Researcher: How can a small helical binder cover exposed aromatic side chains while also accommodating the charged and polar groups beside them? That is the problem at this site on a DinB-like domain-containing protein from the Bacteroidota/Chlorobiota group.

The target sequence is MNPGAAYLNDLEQFTTGKNFWQASLLKQIEGLTMQQALYKPSPDRHGIWQIVRHIAYWKYWALTYLNENKKLNAKEDNWAPMPEVQTEETWQEEIENLRKLNEDCISSAAKLGDEIFNSSDERIVFFRQLLYHDSYHTGQIGFLRAMQGLKPVE

The starting minibinder, 75 residues long, is SDDSDEEEEQLENMLRYFRRQAAVLRFMIESGLPNPPFRDQYEALEDFLERVDAGEEDLEDLMEEAEELAEEMLD

This is the structural model for those sequences.
């Protein structure tokens, strides 16, 4: 399997499918209620909904850098304020927004092919490392599920 | 007795997440990242899991430690 195809497979397994280490990002969130996404262990911590917004933002940031050669200013958007309206519908819209951004990442990875590993272009290197960012935060989502007594997604 | 069963089930649930995350962090560290940012988190998870496997602590203490560790992992 060539490097680009291997990367694309890993990206899909860690974000939408199943991998050897943990349930994928989207599998861990798609069954959660709004209340489970809003849960925080303390006021100083981020809940699952905030983490989902953070992941979505950095996918958007990376795609913008990759496609437009533009580094967005992340100072206020890294951990954006929660939306004013917090309902099951707005929670589902947040999941769908992340899903669409992830599909754009999958499409971009497919177009890059072997360049995902062969290039030293900072934009491509940053984009490639989103897989690690997603995987780290997927683990945090798992801990927030565990604190609420939710069993691991199989 | 019922409360004890629920606490034991909750600890087992948390341990499944801890073992999964430890495996993922180890994979990322071993992938050759320069100055990997997850080493402290990985070591904390592995240290706790080793004490669980040693079987020397009671359920209440392990559950308290698991809850504290899970919150620290949100840093």
């Amino acid at each position: 399997m060539n490097p680009g195809a291997a990367y694309l497979n890993d990206l899909e397994q860690f974000t939408t499918g199943k991998n050897f280490w943990q349930a994928s990002l989207l599998k861990q969130i798609e069954g959660l209620t709004m209340q489970q996404a809003l849960y925080k262990p303390s006021p100083d911590r981020h809940g699952i909904w905030q983490i989902v917004r953070h992941i979505a933002y950095w996918k958007y940031w990376a795609l913008t850098y990759l496609n437009e050669n533009k580094k967005l200013n992340a100072k206020e958007d890294n951990w954006a304020p929660m939306p004013e309206v917090q309902t099951e519908e707005t929670w589902q819209e947040e999941i769908e927004n992340l899903r669409k951004l992830n599909e754009d990442c999958i499409s971009s990875a497919a177009k890059l092919g072997d360049e995902i590993f062969n290039s030293s272009d900072e934009r491509i290197v940053f984009f490639r490392q989103l897989l690690y960012h997603d995987s780290y935060h997927t683990g945090q989502i798992g801990f927030l599920r565990a604190m609420q007594g939710l069993k691991p997604v199989e | 007795s019922d409360d004890s069963d629920e606490e034991e089930e909750q600890l087992e649930n948390m341990l499944r997440y801890f073992r999964r995350q430890a495996a993922v962090l180890r994979f990322m560290i071993e992938s050759g990242l320069p100055n990997p940012p997850f080493r402290d988190q990985y070591e904390a998870l592995e240290d706790f899991l080793e004490r669980v496997d040693a079987g020397e602590e009671d359920l209440e203490d392990l559950m308290e430690e698991a809850e504290e560790l899970a919150e620290e992992m949100l840093d």

Modeller: The structures and binding changes are all computed, with none measured. The binder's first helix runs along target Trp21, Tyr132, Phe143 and Ala146, while its third ends near target Pro41 and Arg45. Each step is compared with the template, meaning the best design so far.

Researcher: What happens when the binder takes p.Gln10Glu and p.Glu71Gly together?

Modeller: Predicted affinity falls. Gln10 hydrogen-bonds to the backbone of target Ala146, while Glu71 touches target Pro41, hydrogen-bonds to Ser42 and forms a salt bridge with Arg45. Glutamate lacks the amide donor and glycine has no side chain, but the variant has no reliable placement, so neither explanation can be checked.

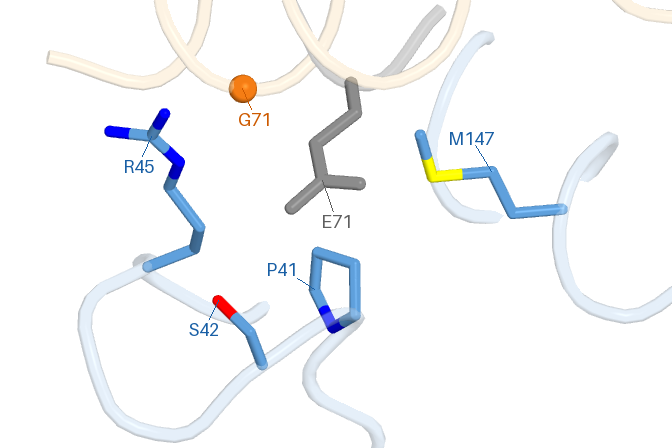
The p.Glu71Gly swap beside target Pro41, Ser42 and Arg45, with the old side chain gray, the new one orange and target residues blue. Throughout, dashed lines are the polar contacts of just the one model drawn; a bond that most other predictions lack is treated as absent in the text.

Researcher: And p.Arg16Pro with p.Val24Ile, in the first helix?

Modeller: The pair is predicted to impair binding. Arg16 lies against target Pro152 and pairs with Glu154, and Val24 touches target Trp21 and Gln22. The new binding arrangement is uncertain. Proline may disrupt the helix, though its effect cannot be separated from isoleucine's.

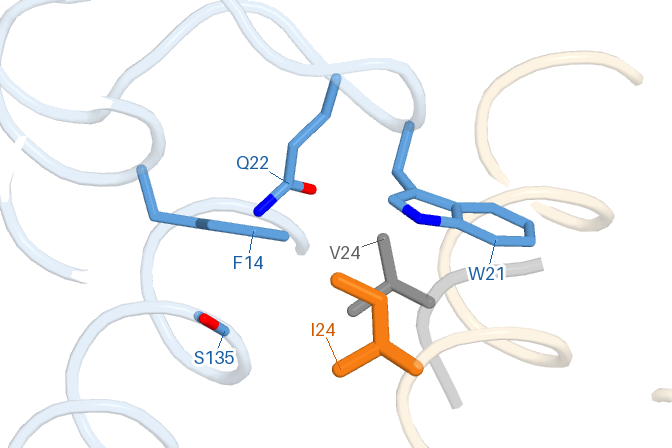
The p.Val24Ile swap near target Trp21, Gln22 and Ser135.

Researcher: What about p.Leu74Met, near the binder's C-terminus?

Modeller: It comes out behind in the prediction. Leu74 nestles among target Pro41, Gln140, Leu144 and Met147. Methionine is also hydrophobic, but unbranched and more flexible, so shape may matter here. Without a dependable pose, that remains a guess.

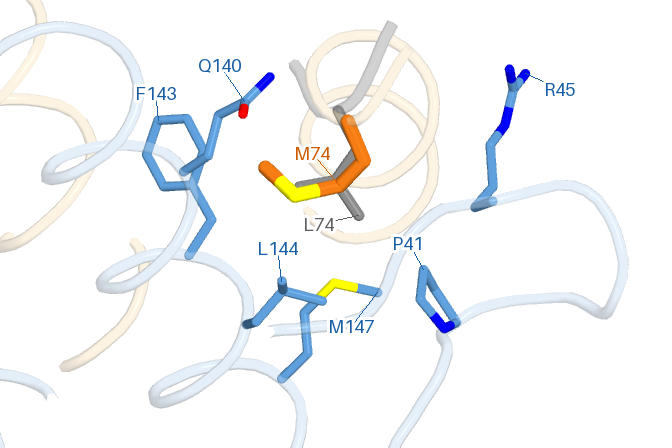
The p.Leu74Met swap among target Pro41, Gln140, Leu144 and Met147.

Researcher: How does p.Gln10Leu fare alone?

Modeller: Predicted affinity is lower. Leucine's side chain cannot make Gln10's hydrogen bond to the backbone of target Ala146. However, the complex is too uncertain to show whether that is the cause.

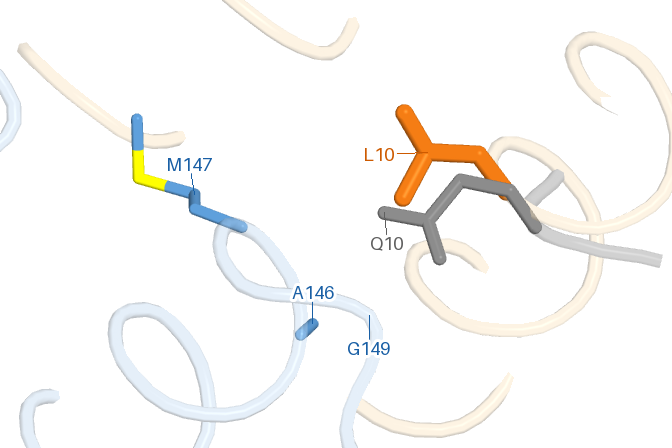
The p.Gln10Leu swap near target Ala146, Met147 and Gly149.

Researcher: Is p.Arg20Gln, midway along the first helix, any different?

Modeller: Predicted affinity is about the same. Arg20 touches target Gln22 and hydrogen-bonds to the Val153 backbone, whereas glutamine only grazes target Trp21 and Gln22. Arginine's contacts therefore seem to contribute little overall. The starting design remains the template.

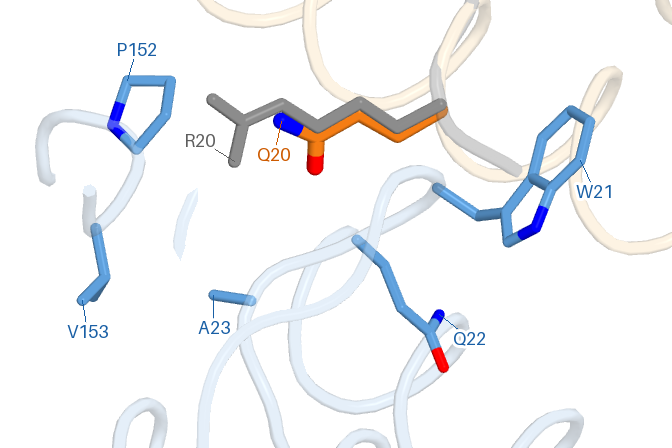
The p.Arg20Gln swap near target Trp21, Gln22 and Val153.

Researcher: What does p.Phe27Trp do, farther along that helix?

Modeller: Predicted affinity rises sharply. Phe27 touches only target Trp21, while tryptophan also reaches target Phe14, Leu131 and Tyr132. Its larger ring system probably buries more of this hydrophobic patch. Trp27 joins the template.

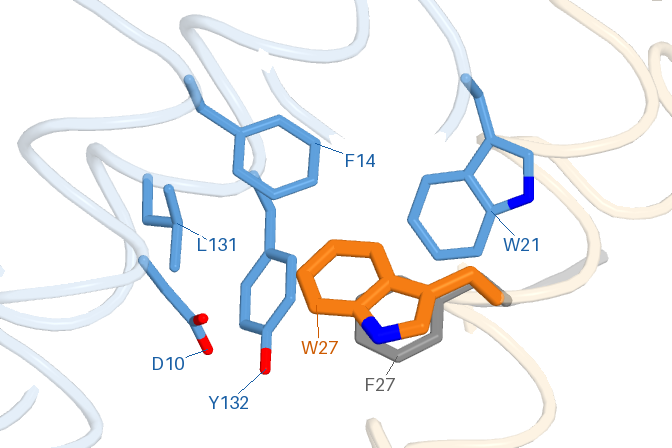
The p.Phe27Trp swap among target Phe14, Trp21, Leu131 and Tyr132.

Researcher: Suppose two charges are reversed, with p.Glu9Arg and p.Glu71Lys?

Modeller: That comes out far behind in the prediction. Neither Glu9 in this template nor its replacement keeps a steady hold on the target. Lys71 touches target Met147 and makes a backbone hydrogen bond with Arg45, but loses glutamate's links to Pro41 and Ser42 and its salt bridge. Binder Asp75 also loses its salt bridge with Arg45. A positive charge beside that arginine may be unfavorable, although the swaps are not separated.

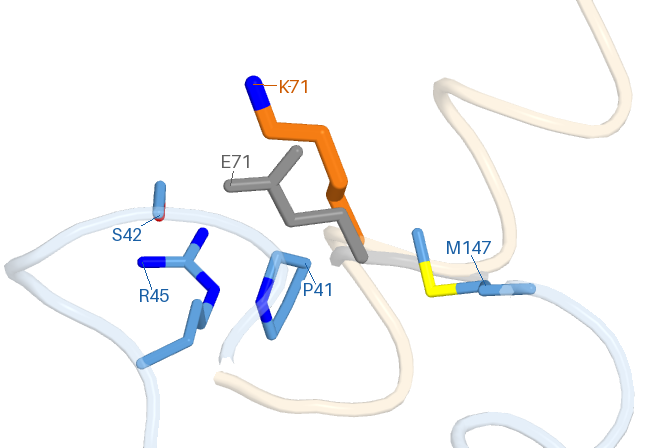
The p.Glu71Lys swap beside target Ser42, Arg45 and Met147.

Researcher: Back at position 20, what comes of p.Arg20Tyr?

Modeller: It is predicted to improve binding. In this template, arginine contacts target Gln22, Pro152, Val153 and Glu154. Tyrosine keeps Gln22 and settles against target Phe14, Trp21, Ser135, Thr138 and Gly139, hydrogen-bonding to the Ser135 backbone. A ring with a polar tip appears to fill a recess that arginine and glutamine leave largely empty. Binder Gln10 loses its bond to Ala146, so that bond looks dispensable here. Tyr20 is carried forward.

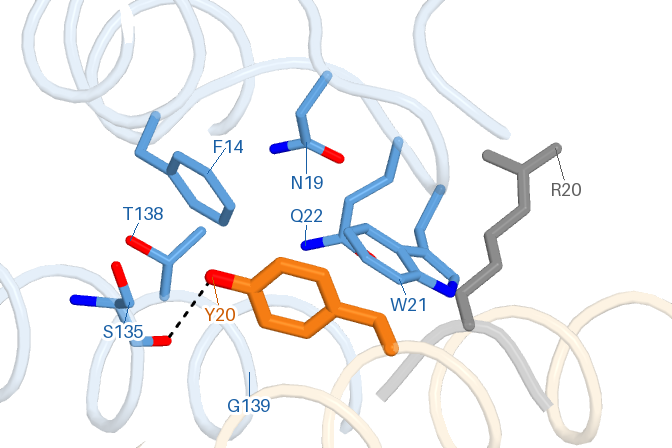
The p.Arg20Tyr swap among target Phe14, Trp21, Gln22, Ser135 and Thr138.

Researcher: Then what about p.Tyr20Gly with p.Leu74Asp?

Modeller: Predicted affinity falls steeply. Glycine vacates the recess, scarcely reaching target Trp21 and Gln22. Asp74 hydrogen-bonds to target His46 and Gln140 but gives up leucine's packing against Pro41, Phe143, Leu144 and Met147. The new polar bonds apparently cannot repay the combined loss of buried surface.

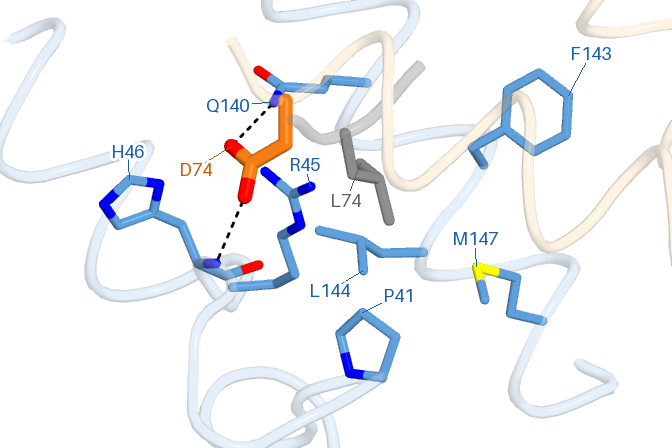
The p.Leu74Asp swap near target His46, Gln140, Phe143 and Leu144.

Researcher: How does the first helix take p.Ala23Met?

Modeller: Predicted affinity hardly moves. Alanine already touches target Trp21, and methionine adds target Phe14. The cost of ordering a flexible side chain may offset that extra contact. The template keeps Ala23.

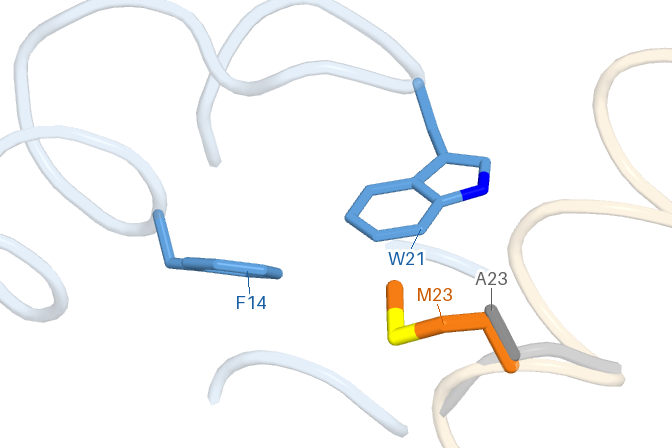
The p.Ala23Met swap beside target Phe14 and Trp21.

Researcher: And p.Phe18Glu, in the same helix?

Modeller: Predicted affinity is much lower. Both side chains touch target Phe143, but a carboxylate now replaces an aromatic partner, probably at a cost in lost hydration. Binder Asn13 and Gln21 also lose hydrogen bonds to the target backbone, at Leu150 and Tyr136 respectively.

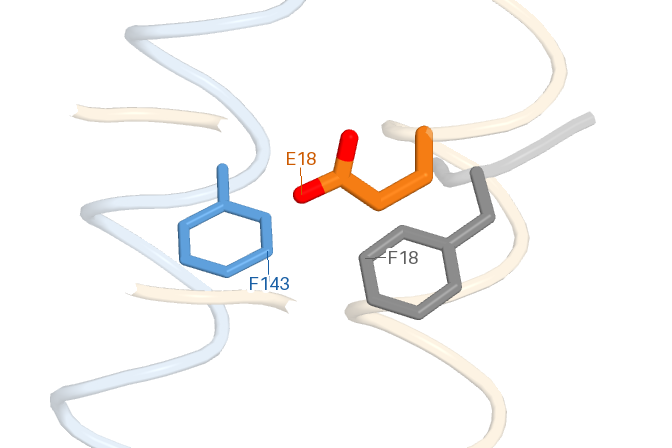
The p.Phe18Glu swap beside target Phe143.

Researcher: What follows from p.Phe38Glu in the second helix, together with p.Leu74Phe?

Modeller: They are predicted to impair binding severely. Phe38 rests against target Tyr136, while glutamate finds no lasting partner. Phe74 keeps leucine's neighbors, including target Phe143, Leu144 and Met147. Losing the ring at 38 is a plausible cause, but crowding at 74 could contribute too.

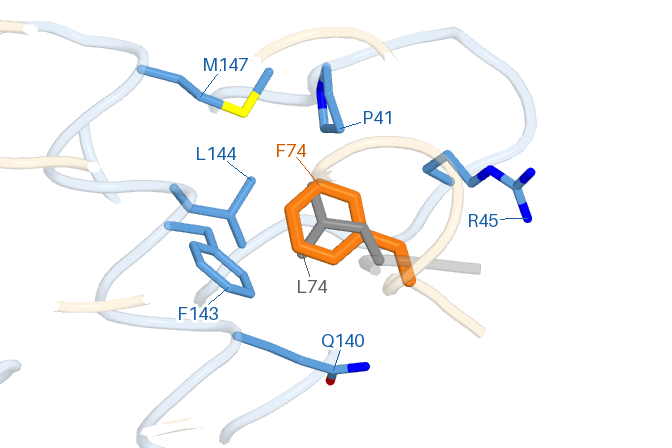
The p.Leu74Phe swap among target Pro41, Phe143, Leu144 and Met147.

Researcher: How about p.Phe38Tyr with p.Met73Gln?

Modeller: The pair comes out roughly level in the prediction. Tyr38 preserves the contact with target Tyr136. Like methionine, Gln73 touches target Phe143 and bonds to Gln140 through its backbone, which needs no particular side chain. Those retained contacts may explain the tolerance. Neither swap is kept.

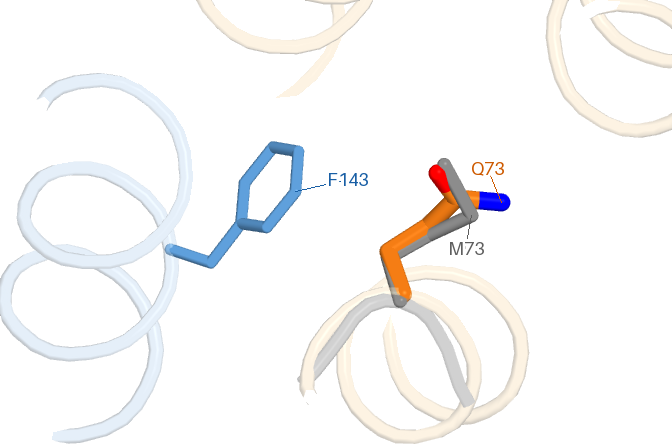
The p.Met73Gln swap beside target Phe143.

Researcher: What is the effect of p.Ala70Asn, in the third helix?

Modeller: Predicted affinity falls a long way. Both residues touch target Phe143, but asparagine is larger, polar and less suited to a helix. It may nudge the binder out of position, since Tyr20 loses its packing and hydrogen bond with target Ser135, and Asn13 its bond to target Leu150.

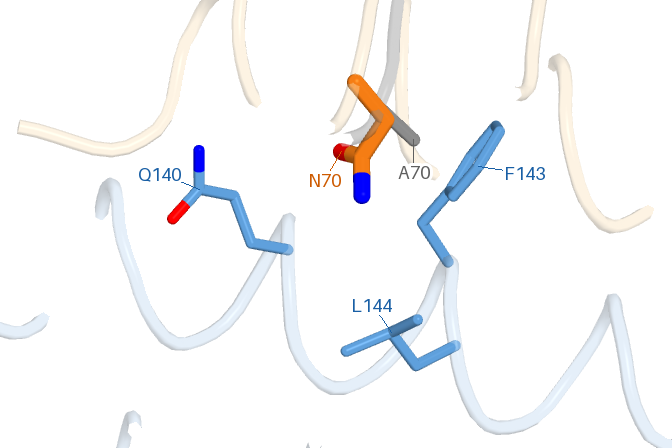
The p.Ala70Asn swap near target Gln140, Phe143 and Leu144, with the old binder laid onto the new pose.

Researcher: And p.Phe18Asp?

Modeller: It comes out far behind in the prediction. The ring facing target Phe143 is gone, and the variant cannot be placed reliably. Together with the glutamate result, this suggests that an acid is a poor substitute on that hydrophobic surface.

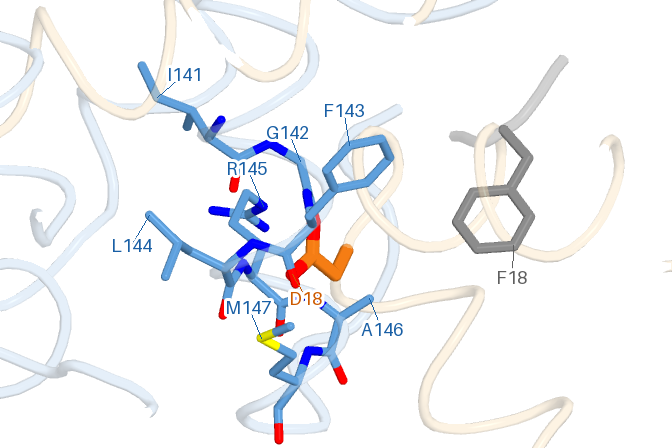
The p.Phe18Asp swap near target Phe143 and Ala146, with the variant laid onto the earlier design's pose.

Researcher: What do p.Met14Phe and p.Glu71Phe do together?

Modeller: Predicted affinity is higher. Binder Phe14 keeps methionine's contact with target Ala146 and adds Met147. Phe71 gives up glutamate's hydrogen bond to target Ser42, retains the backbone bond with Arg45, and lies against Pro41, Ser42, Arg45 and Met147. The rings probably bury more surface around Met147, though neither can take the credit alone. Both enter the template.

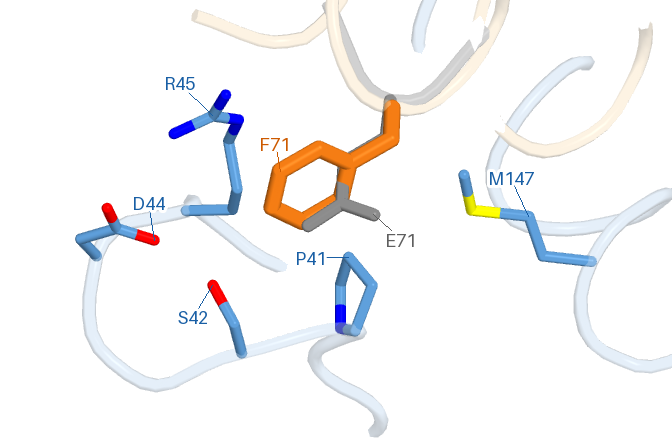
The p.Glu71Phe swap among target Pro41, Ser42, Arg45 and Met147.

Researcher: Which design is best overall?

Modeller: The one combining p.Met14Phe, p.Arg20Tyr, p.Phe27Trp and p.Glu71Phe. Its predicted affinity is far higher than the starting design's, and its interface is modelled with confidence.

Its sequence is SDDSDEEEEQLENFLRYFRYQAAVLRWMIESGLPNPPFRDQYEALEDFLERVDAGEEDLEDLMEEAEELAFEMLD

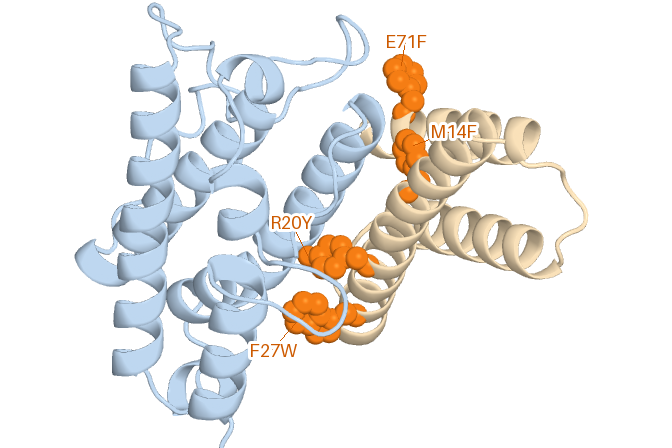
The final complex, with the target pale blue, the binder pale orange and side chains that differ from the start as orange spheres.

Researcher: So what does this target want from a binder?

Modeller: The predictions favor well-fitted aromatic side chains along the first helix: Trp27 against target Phe14, Leu131 and Tyr132, and Tyr20 in the recess by target Ser135. Binder Phe18 should keep facing target Phe143, which binder Tyr17 also covers. Phenylalanines at 14 and 71 are favored as a pair around target Met147, so position 71 need not be acidic. Small Ala70 and branched Leu74 suit the third helix's contact with target Phe143, and a ring at 38 appears to suit target Tyr136. Positions 23 and 73 seem more tolerant.

The predictions argue against acids at 18, asparagine at 70, methionine at 74 and leucine at 10. On the weaker evidence of paired swaps, they also discourage proline at 16, glycine at 20, glutamate at 38, glycine or lysine at 71, and aspartate or phenylalanine at 74.